# Antibody Fv edits against a Pseudomonadota nuclear transport factor 2 family protein

Target sequence: MSPNATWTEAAGFPYAGTYTSAEEIIANVFQRLATEWTDYQAKTHTFLADGNYVAAFGIYSGVYKITGKAMTASFAHLYRLEDGKIMTMEQYVDSASVMSALA

Starting Fv: VH: QVQLVQSGAEVKKPGSSVKVSCKASGYTSTIRALHWVRQAPGQGLEWMGVIWAHNGKTDYNQRFKGRVTITADESTSTAYMELSSLRSEDTAVYYCARLGFSPSDGDYWGQGTLVTVSS VL: DIVMTQTPLSLSVTPGQPASISCRSSRSLVTFYGIEYLHWYLQKPGQSPQLLIYKVSNRYIGVPDRFSGSGSGTDFTLKISRVEAEDVGVYYCSQIFEGALTFGQGTKLEIK

Predicted complex (target, then binder):
């Protein structure tokens, strides 16, 4: 990722926010998913590309450790690339389904 | 309606092991995350560990690490807690519990199993 | 590890009078989305614990409205507006974080 890359988790997702370094993304998103969920997965089923943009569509799944509740949620990730490097990522997600596991 | 029904009281000698069962019954019989909690006579509640039934992963209170094993059998909706190397201070009522987080989510505790450790 | 501290540990109340129990956690219980998994239980003599209040302030099904919970962060309170004879027992606050469950020491409520 470039030094100015941004990574945006959707409003309404538990880890919502825009993060601007690999350290922030790991600490606020990936480490939280690894410790708060068991069997969290993001499985992509469709890719579309046009110019510098790639859209990935898939399904998240996991069990929230606190409640033991399972969820599945449709997602899309929109990447903008330059010279083969991710410059931005934006998440779009069925937050209601994700949040059902926390409730 | 879910009920958690535990196995009966046990009397054990120091150094032995005990295995307590907890069976979930009812139309919504998924265990989800099942906790084990004990209570020594006249004392408060002490968490022992948890199992996530869908994959069998566990987490334990460090005070019991090495002596407690929690397992589950989803085909019978039954979880088990085994405590080894028993001591007199392990005399307690042992509970299983599936915690509730909403009205539709039901909070269920077993009836408790008294384990008495004496020579 | 998160430590839950209750005060008082014992409480003697005249019937019809209010009661208040404090629970303090060693760390903030606020999750990223703002949910706090702080529960209150009552254990009546000879019974298993029963849920009274879930997620700080929500009364569980069948719990009378004289019971209320409040607070956030590290400081939480259970109130009983008018104590009745059936309220006798030991009250516990609890929290759950990444699957680990901890309890306060308990508050024994008696009728004077």
């Amino acid at each position: 990722m470039s030094p100015n890359a941004t990574w945006t988790e959707a409003a309404g997702f538990p880890y919502a926010g825009t993060y601007t370094s690999a350290e922030e993304i790991i600490a606020n998103v990936f480490q939280r998913l690894a410790t708060e969920w068991t069997d969290y997965q993001a499985k992509t089923h469709t890719f579309l590309a046009d110019g510098n943009y790639v859209a990935a569509f898939g399904i998240y799944s996991g069990v929230y450790k606190i409640t033991g509740k399972a969820m599945t949620a449709s997602f899309a990730h929109l990447y903008r690339l330059e010279d083969g490097k991710i410059m931005t990522m934006e998440q779009y997600v069925d937050s209601a389904s994700v949040m059902s596991a926390l409730a | 309606q879910v009920q958690l029904v535990q196995s009966g009281a046990e009397v054990k000698k120091p150094g032995s092991s005990v295995k307590v069962s907890c069976k979930a019954s009812g139309y919504t019989s998924t265990i989800r995350a099942l906790h084990w909690v004990r209570q020594a006579p006249g004392q408060g509640l002490e968490w022992m560990g948890v199992i996530w039934a869908h994959n069998g992963k566990t987490d334990y209170n460090q005070r019991f690490k090495g002596r407690v094993t929690i397992t589950a059998d989803e085909s019978t909706s039954t979880a088990y807690m085994e405590l080894s190397s028993l001591r007199s201070e392990d005399t307690a009522v042992y509970y299983c519990a599936r915690l509730g987080f909403s009205p539709s989510d039901g909070d269920y505790w077993g009836q408790g199993t008294l384990v008495t450790v004496s020579s | 590890d998160i430590v839950m501290t209750q005060t008082p540990l014992s409480l003697s109340v005249t019937p019809g009078q209010p009661a208040s129990i404090s629970c303090r956690s060693s760390r903030s219980l606020v999750t990223f989305y703002g949910i706090e998994y702080l529960h209150w239980y009552l254990q009546k003599p000879g019974q298993s614990p029963q849920l009274l209040i879930y997620k700080v302030s929500n009364r569980y099904i069948g719990v009378p409205d004289r019971f209320s919970g409040s607070g956030s962060g590290t400081d939480f309170t259970l109130k009983i507006s008018r104590v009745e004879a059936e309220d006798v027992g030991v009250y516990y606050c609890s929290q759950i974080f990444e699957g680990a469950l901890t309890f306060g020491q308990g508050t024994k409520l008696e009728i004077k």

The site on this nuclear transport factor 2 family protein comprised the G12–Y15 loop, R32–D39, V63–A70 and the C-terminal end around L102. Heavy- and light-chain residues carry the prefixes H: and L:, target residues have none, and numbering is sequential along each chain. All complexes were modelled, so structures and outcomes alike are predictions rather than measurements. Each mutant was built on and compared with the reference, the best design up to that point.

## CDR-L1 and the P14 loop

L:F32I replaced a ring that rested against P14, Y15 and R32. The mutant ranked better and became the reference. Isoleucine kept P14 and Y15 and exchanged R32 for Y64 and L102, while neighbouring L:Y33 gained contact with F13 and a hydrogen bond to the G12 backbone. The smaller, branched side chain probably let the loop settle into this nonpolar patch.

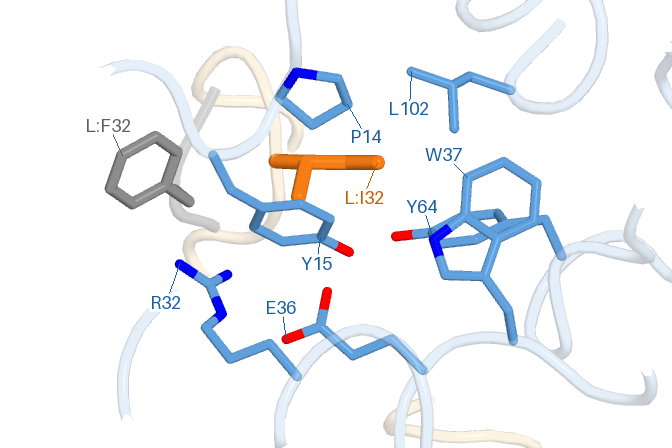
L:F32I near P14, Y15, Y64 and L102, with the old side chain gray, the new one orange and target residues blue. Here and below, any dashes link polar atoms that lie close in one sampled model; the text counts only contacts that most of the models share.

L:Y33D changed that tyrosine, which lay against G12, F13, P14, M99 and L102. It ranked far lower, with no reliable binding pose. A short, charged aspartate was probably a poor cover for such a hydrophobic surface.

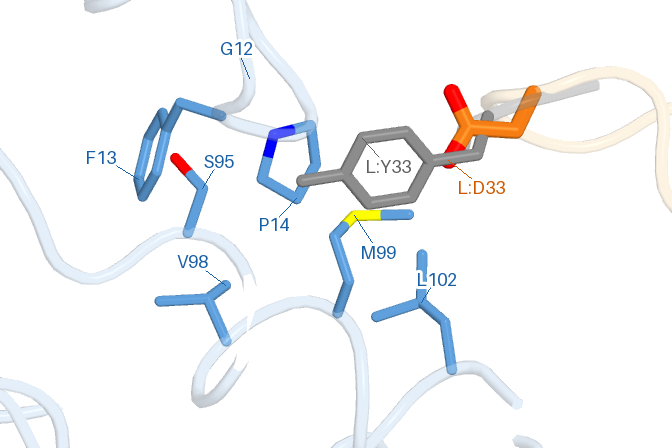
L:Y33D beside G12, F13, P14, M99 and L102.

H:R32E/L:I32T/L:Y33M altered both CDR-L1 positions and an arginine touching G68 and the like-charged K69. The ranking was about level, and the reference stayed. L:M33 retained P14 and M99, L:T32 hydrogen-bonded to R32, and H:E32 met V63, A70 and the G68 backbone. These gains may have offset losses that included the G12 bond.

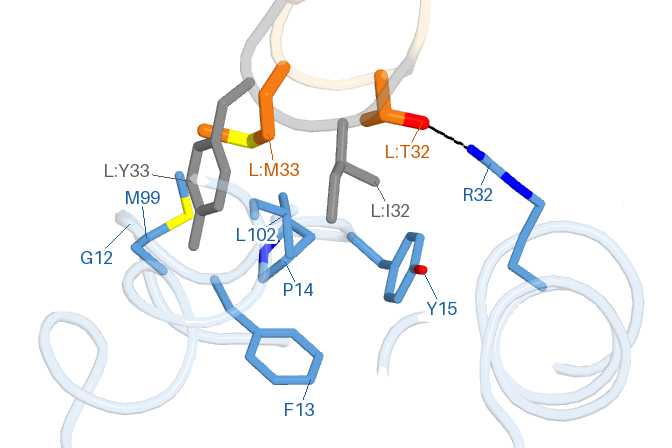
L:Y33M and L:I32T near P14, R32 and M99.

L:Y33V/L:Y37R/L:K55R paired another change at L:Y33 with two nearby. L:Y37 had contacted Y64 and I66 and hydrogen-bonded to the L102 backbone, while L:K55 only grazed L102 and A103. The mutant was far inferior by the score and could not be placed confidently. Losing two aromatic rings at once was a plausible cause.

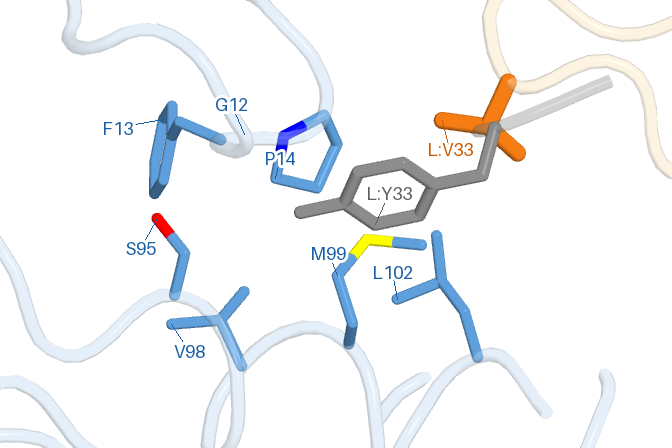
L:Y33V beside F13, P14, M99 and L102.

## CDR-H3 and the light chain around I66

H:F101Y/H:D105V/L:K55R changed a ring lying on I66 and T67, an aspartate salt-bridged to K69, and the peripheral lysine again. It ranked much worse, and its pose was uncertain. The added hydroxyl or the lost charge might have been responsible, but the edits could not be separated.

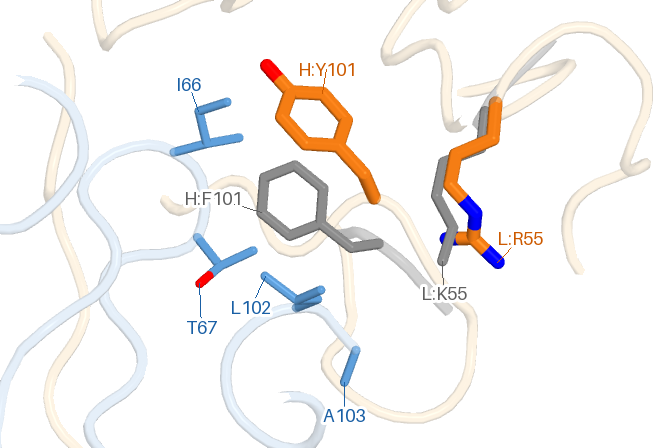
H:F101Y and L:K55R overlaid on the reference pose, near I66, T67, L102 and A103.

L:Y33N/L:Y37D/L:E98D replaced the tyrosines facing P14 and I66, plus a glutamate that hydrogen-bonded to T35 near the acidic E36. This was predicted to weaken binding greatly. No dependable pose emerged, probably because small polar groups could not cover the nonpolar surface beneath the rings.

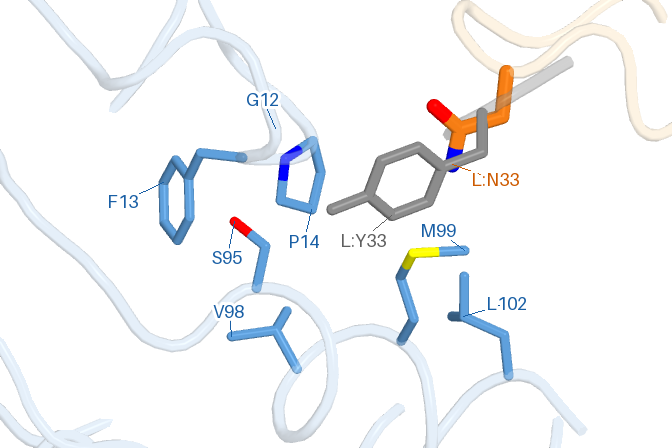
L:Y33N overlaid on the reference pose, near G12, P14 and M99.

H:K57W/H:D105E/L:Y37F edited the salt-bridge partners of D39 and K69, and the tyrosine bonded to the L102 backbone. The mutant ranked far lower. H:W57 only brushed T38 and D39, H:E105 touched K69 without bridging, and L:E98 left T35. L:F37 lay against Y64, I66, T67 and L102 but had no hydroxyl to bond with. The combined polar losses probably outweighed the added packing.

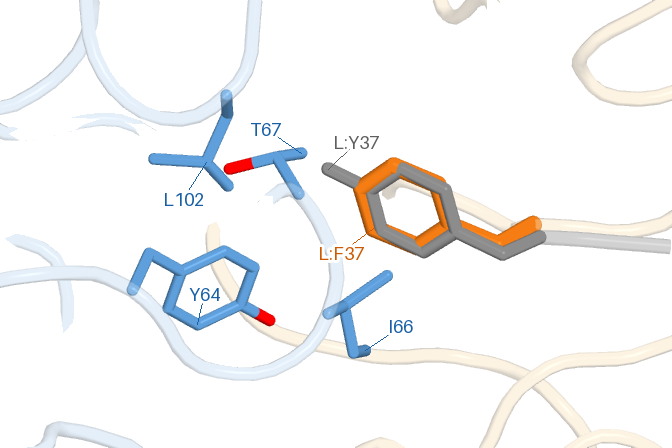
L:Y37F among Y64, I66, T67 and L102.

L:E98M changed only the glutamate on T35. The ranking was essentially unchanged, and the edit was not kept. Methionine still touched T35, so losing the hydrogen bond may have been balanced by relieving repulsion from E36.

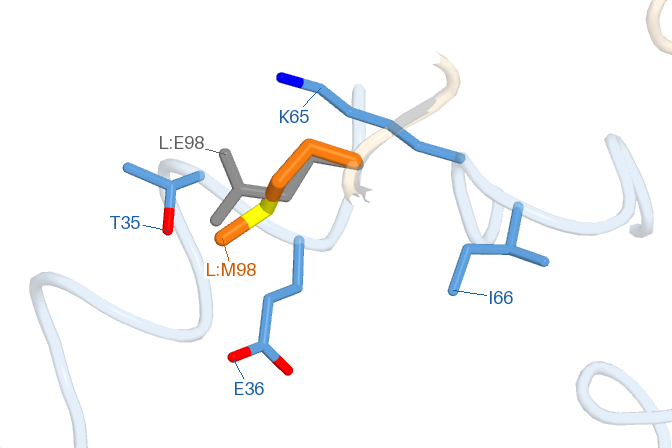
L:E98M near T35 and E36.

L:Y37R/L:I96S/L:E98D replaced two side chains touching I66 and shortened the one on T35. By the score it was far inferior, and the model found no convincing pose. Surrounding the hydrophobic I66 with arginine and serine was a likely reason.

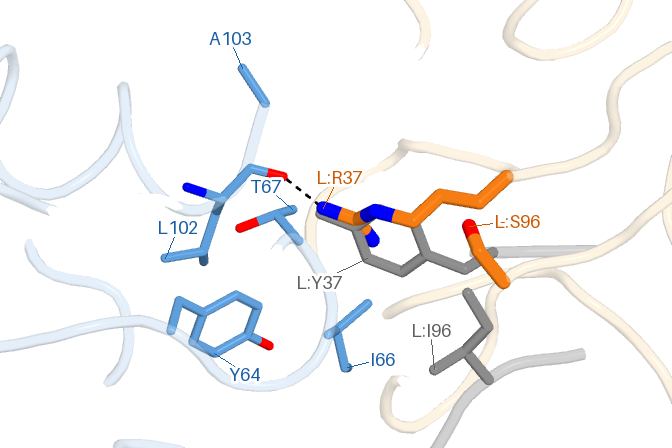
L:Y37R and L:I96S near Y64, I66 and L102.

## CDR-H2, the T38–D39 edge and accompanying sites

H:A33N/H:W52Y/L:I35N changed an alanine grazing G68, a tryptophan that lay along K65 and bonded to its backbone, and an isoleucine on L102. The mutant ranked worse. H:N33 gained a bond to the I66 backbone, and H:Y52 touched T38 and K65. However, the K65 bond, the H:H54 bond to D39 and the isoleucine's L102 contact all disappeared, probably at greater cost.

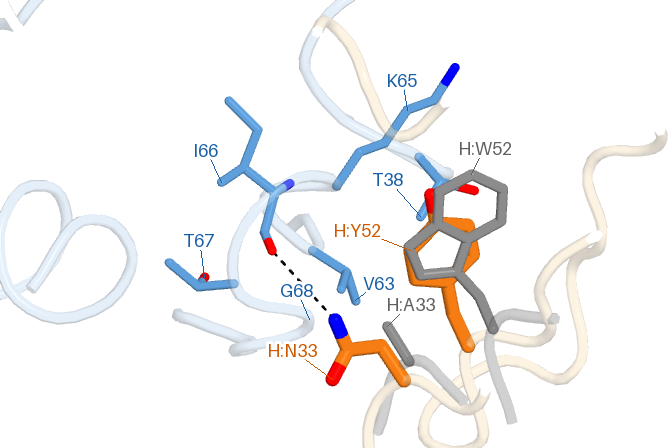
H:W52Y and H:A33N near T38, K65, I66 and G68.

H:N55D/L:Y33N/L:I35V altered an asparagine hydrogen-bonded to T38 and D39, together with two CDR-L1 residues covering L102. It was predicted to weaken binding. H:D55 held only T38, H:K57 lost its D39 salt bridge, L:N33 scarcely reached the target and L:V35 had no lasting contact. Both an acid beside D39 and thinner hydrophobic cover may have hurt.

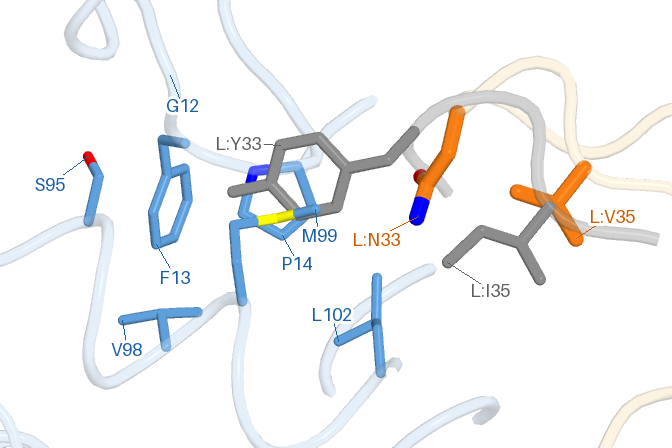
L:Y33N and L:I35V near P14, M99 and L102.

H:H54A/H:G100A/L:F97L replaced a histidine that bonded to D39 and touched V63, plus two residues without stable target contact. This mutant ranked higher, and all three edits entered the reference. H:A54 grazed V63 and A70, L:L97 grazed I66, and H:A100 remained out of contact. Hydrogen bonds from H:N55 to D39 and L:E98 to T35 were also lost, although L:E98 no longer sat near E36. The contacts did not readily explain the gain.

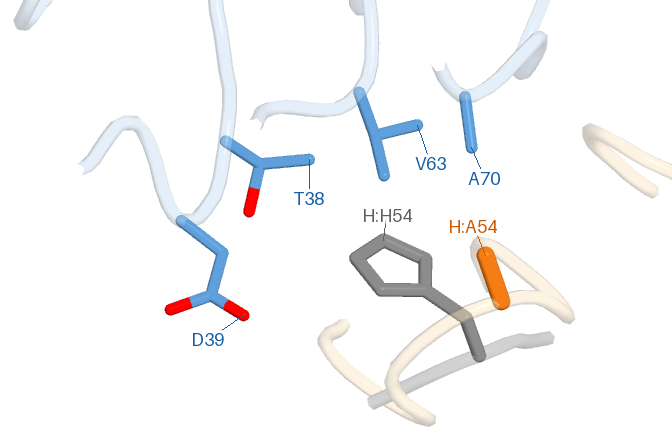
H:H54A near D39, V63 and A70.

## The loops around T67 and L102

H:I31E/H:F101V/H:S102L changed a non-contacting isoleucine, the ring on I66 and T67, and a serine touching A103. The result ranked lower. H:V101 kept the ring's partners, H:L102 reached T67, K69 and A103, and H:E31 brushed T67. Losing the H:D105–K69 salt bridge and the H:N55–T38 bond may have contributed.

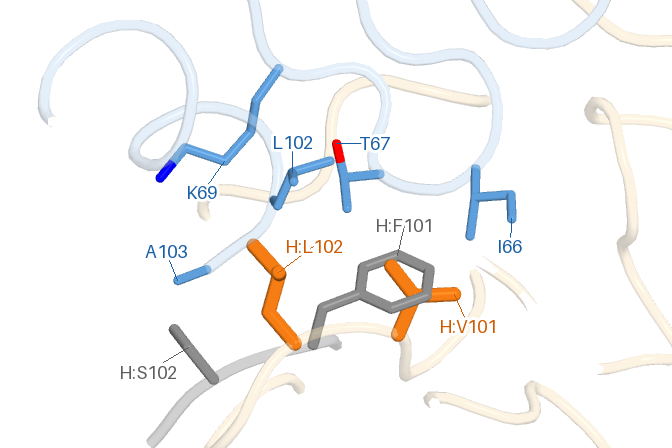
H:S102L and H:F101V near I66, T67, K69 and A103.

H:R32W/H:N55M/L:Y37L replaced residues contacting G68 and K69, T38, and Y64, I66 and L102, respectively. It ranked far worse and lacked a trustworthy pose. The nonpolar replacements could not make the side-chain hydrogen bonds to T38 and L102, which was one possible cause.

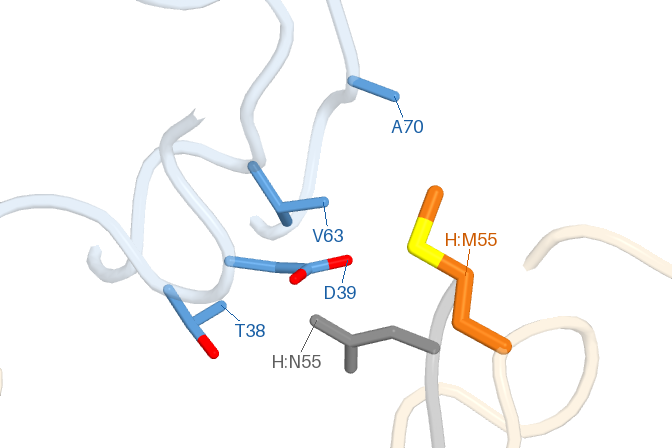
H:N55M overlaid on the reference pose, near T38, D39 and V63.

H:F101V/H:S102L/L:A100R revisited the CDR-H3 pair facing I66, T67 and A103, this time with a non-contacting CDR-L3 alanine. It was superior by the score and became the reference. H:V101 held I66 and T67, H:L102 spanned T67, L102 and A103, and H:R32 bonded to the T67 backbone. These gains apparently outweighed losses that included the K69 salt bridge. L:R100 made no stable contact. Because the same pair had ranked lower alongside H:I31E, the third edit mattered, but whether glutamate hurt or arginine helped was unresolved.

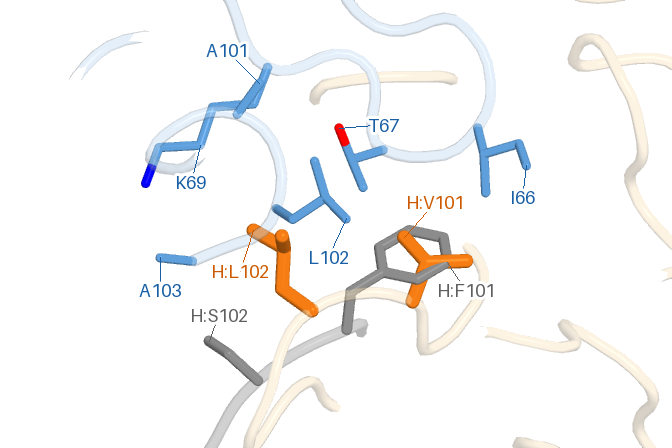
H:S102L and H:F101V near I66, T67, L102 and A103.

H:L102V/L:Y33F/L:I35V trimmed that new leucine, the tyrosine bonded to G12, and an isoleucine now only grazing L102. The mutant was predicted to weaken binding sharply. H:V102 lost L102, L:F33 retained only M99, L:V35 lost steady contact, and H:R32 gave up its T67 bond. The missing hydroxyl and shorter side chains probably loosened the fit together.

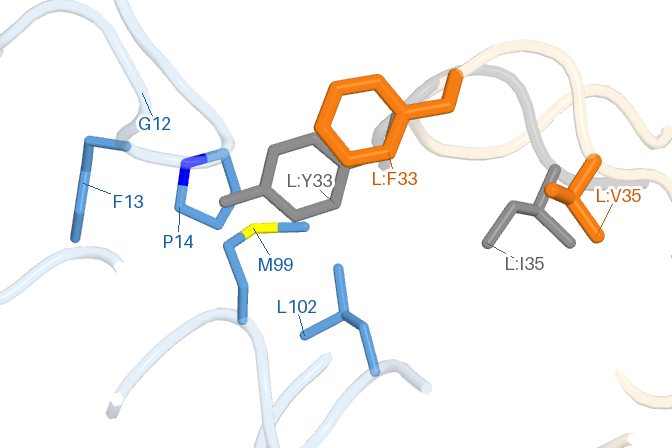
L:Y33F and L:I35V near G12, P14, M99 and L102.

## The interface as a whole

The best design carried H:H54A/H:G100A/H:F101V/H:S102L and L:F32I/L:F97L/L:A100R. It ranked far better than the start, with a confidently modelled interface.

Final Fv: VH: QVQLVQSGAEVKKPGSSVKVSCKASGYTSTIRALHWVRQAPGQGLEWMGVIWAANGKTDYNQRFKGRVTITADESTSTAYMELSSLRSEDTAVYYCARLAVLPSDGDYWGQGTLVTVSS VL: DIVMTQTPLSLSVTPGQPASISCRSSRSLVTIYGIEYLHWYLQKPGQSPQLLIYKVSNRYIGVPDRFSGSGSGTDFTLKISRVEAEDVGVYYCSQILEGRLTFGQGTKLEIK

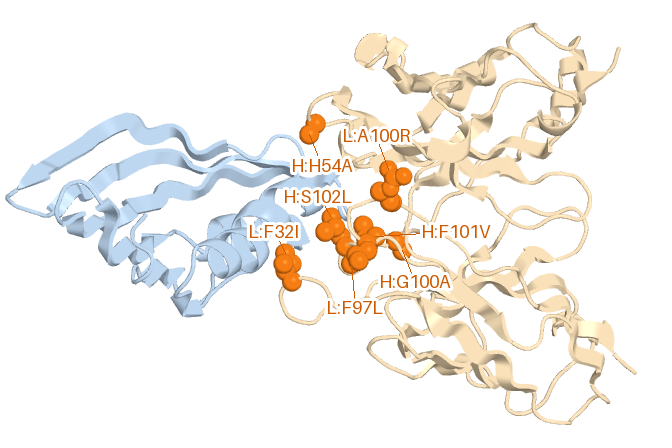
The final complex, with the target pale blue, the binder pale orange and side chains that differ from the start as orange spheres.

The predictions favored hydrophobic cover over P14, Y15, M99 and L102, supplied by a branched L:I32 and by L:Y33, whose hydroxyl could also reach the G12 backbone. Around I66, T67 and A103 they favored the aromatic L:Y37 and the aliphatic H:V101 and H:L102, although that pair depended on its accompanying edit. Hydrogen bonds from H:W52 to the K65 backbone, H:N55 to T38 and H:R32 to the T67 backbone completed the interface. A small H:A54 sufficed beside V63, position L:98 tolerated methionine, and the K69 salt bridge was dispensable in the best design.

The clearest thing to avoid was aspartate at L:33. Other short side chains there, any replacement of L:Y37, and shortening L:I35 appeared only in lower-ranking mutants, but always with other edits, so those cautions were less certain.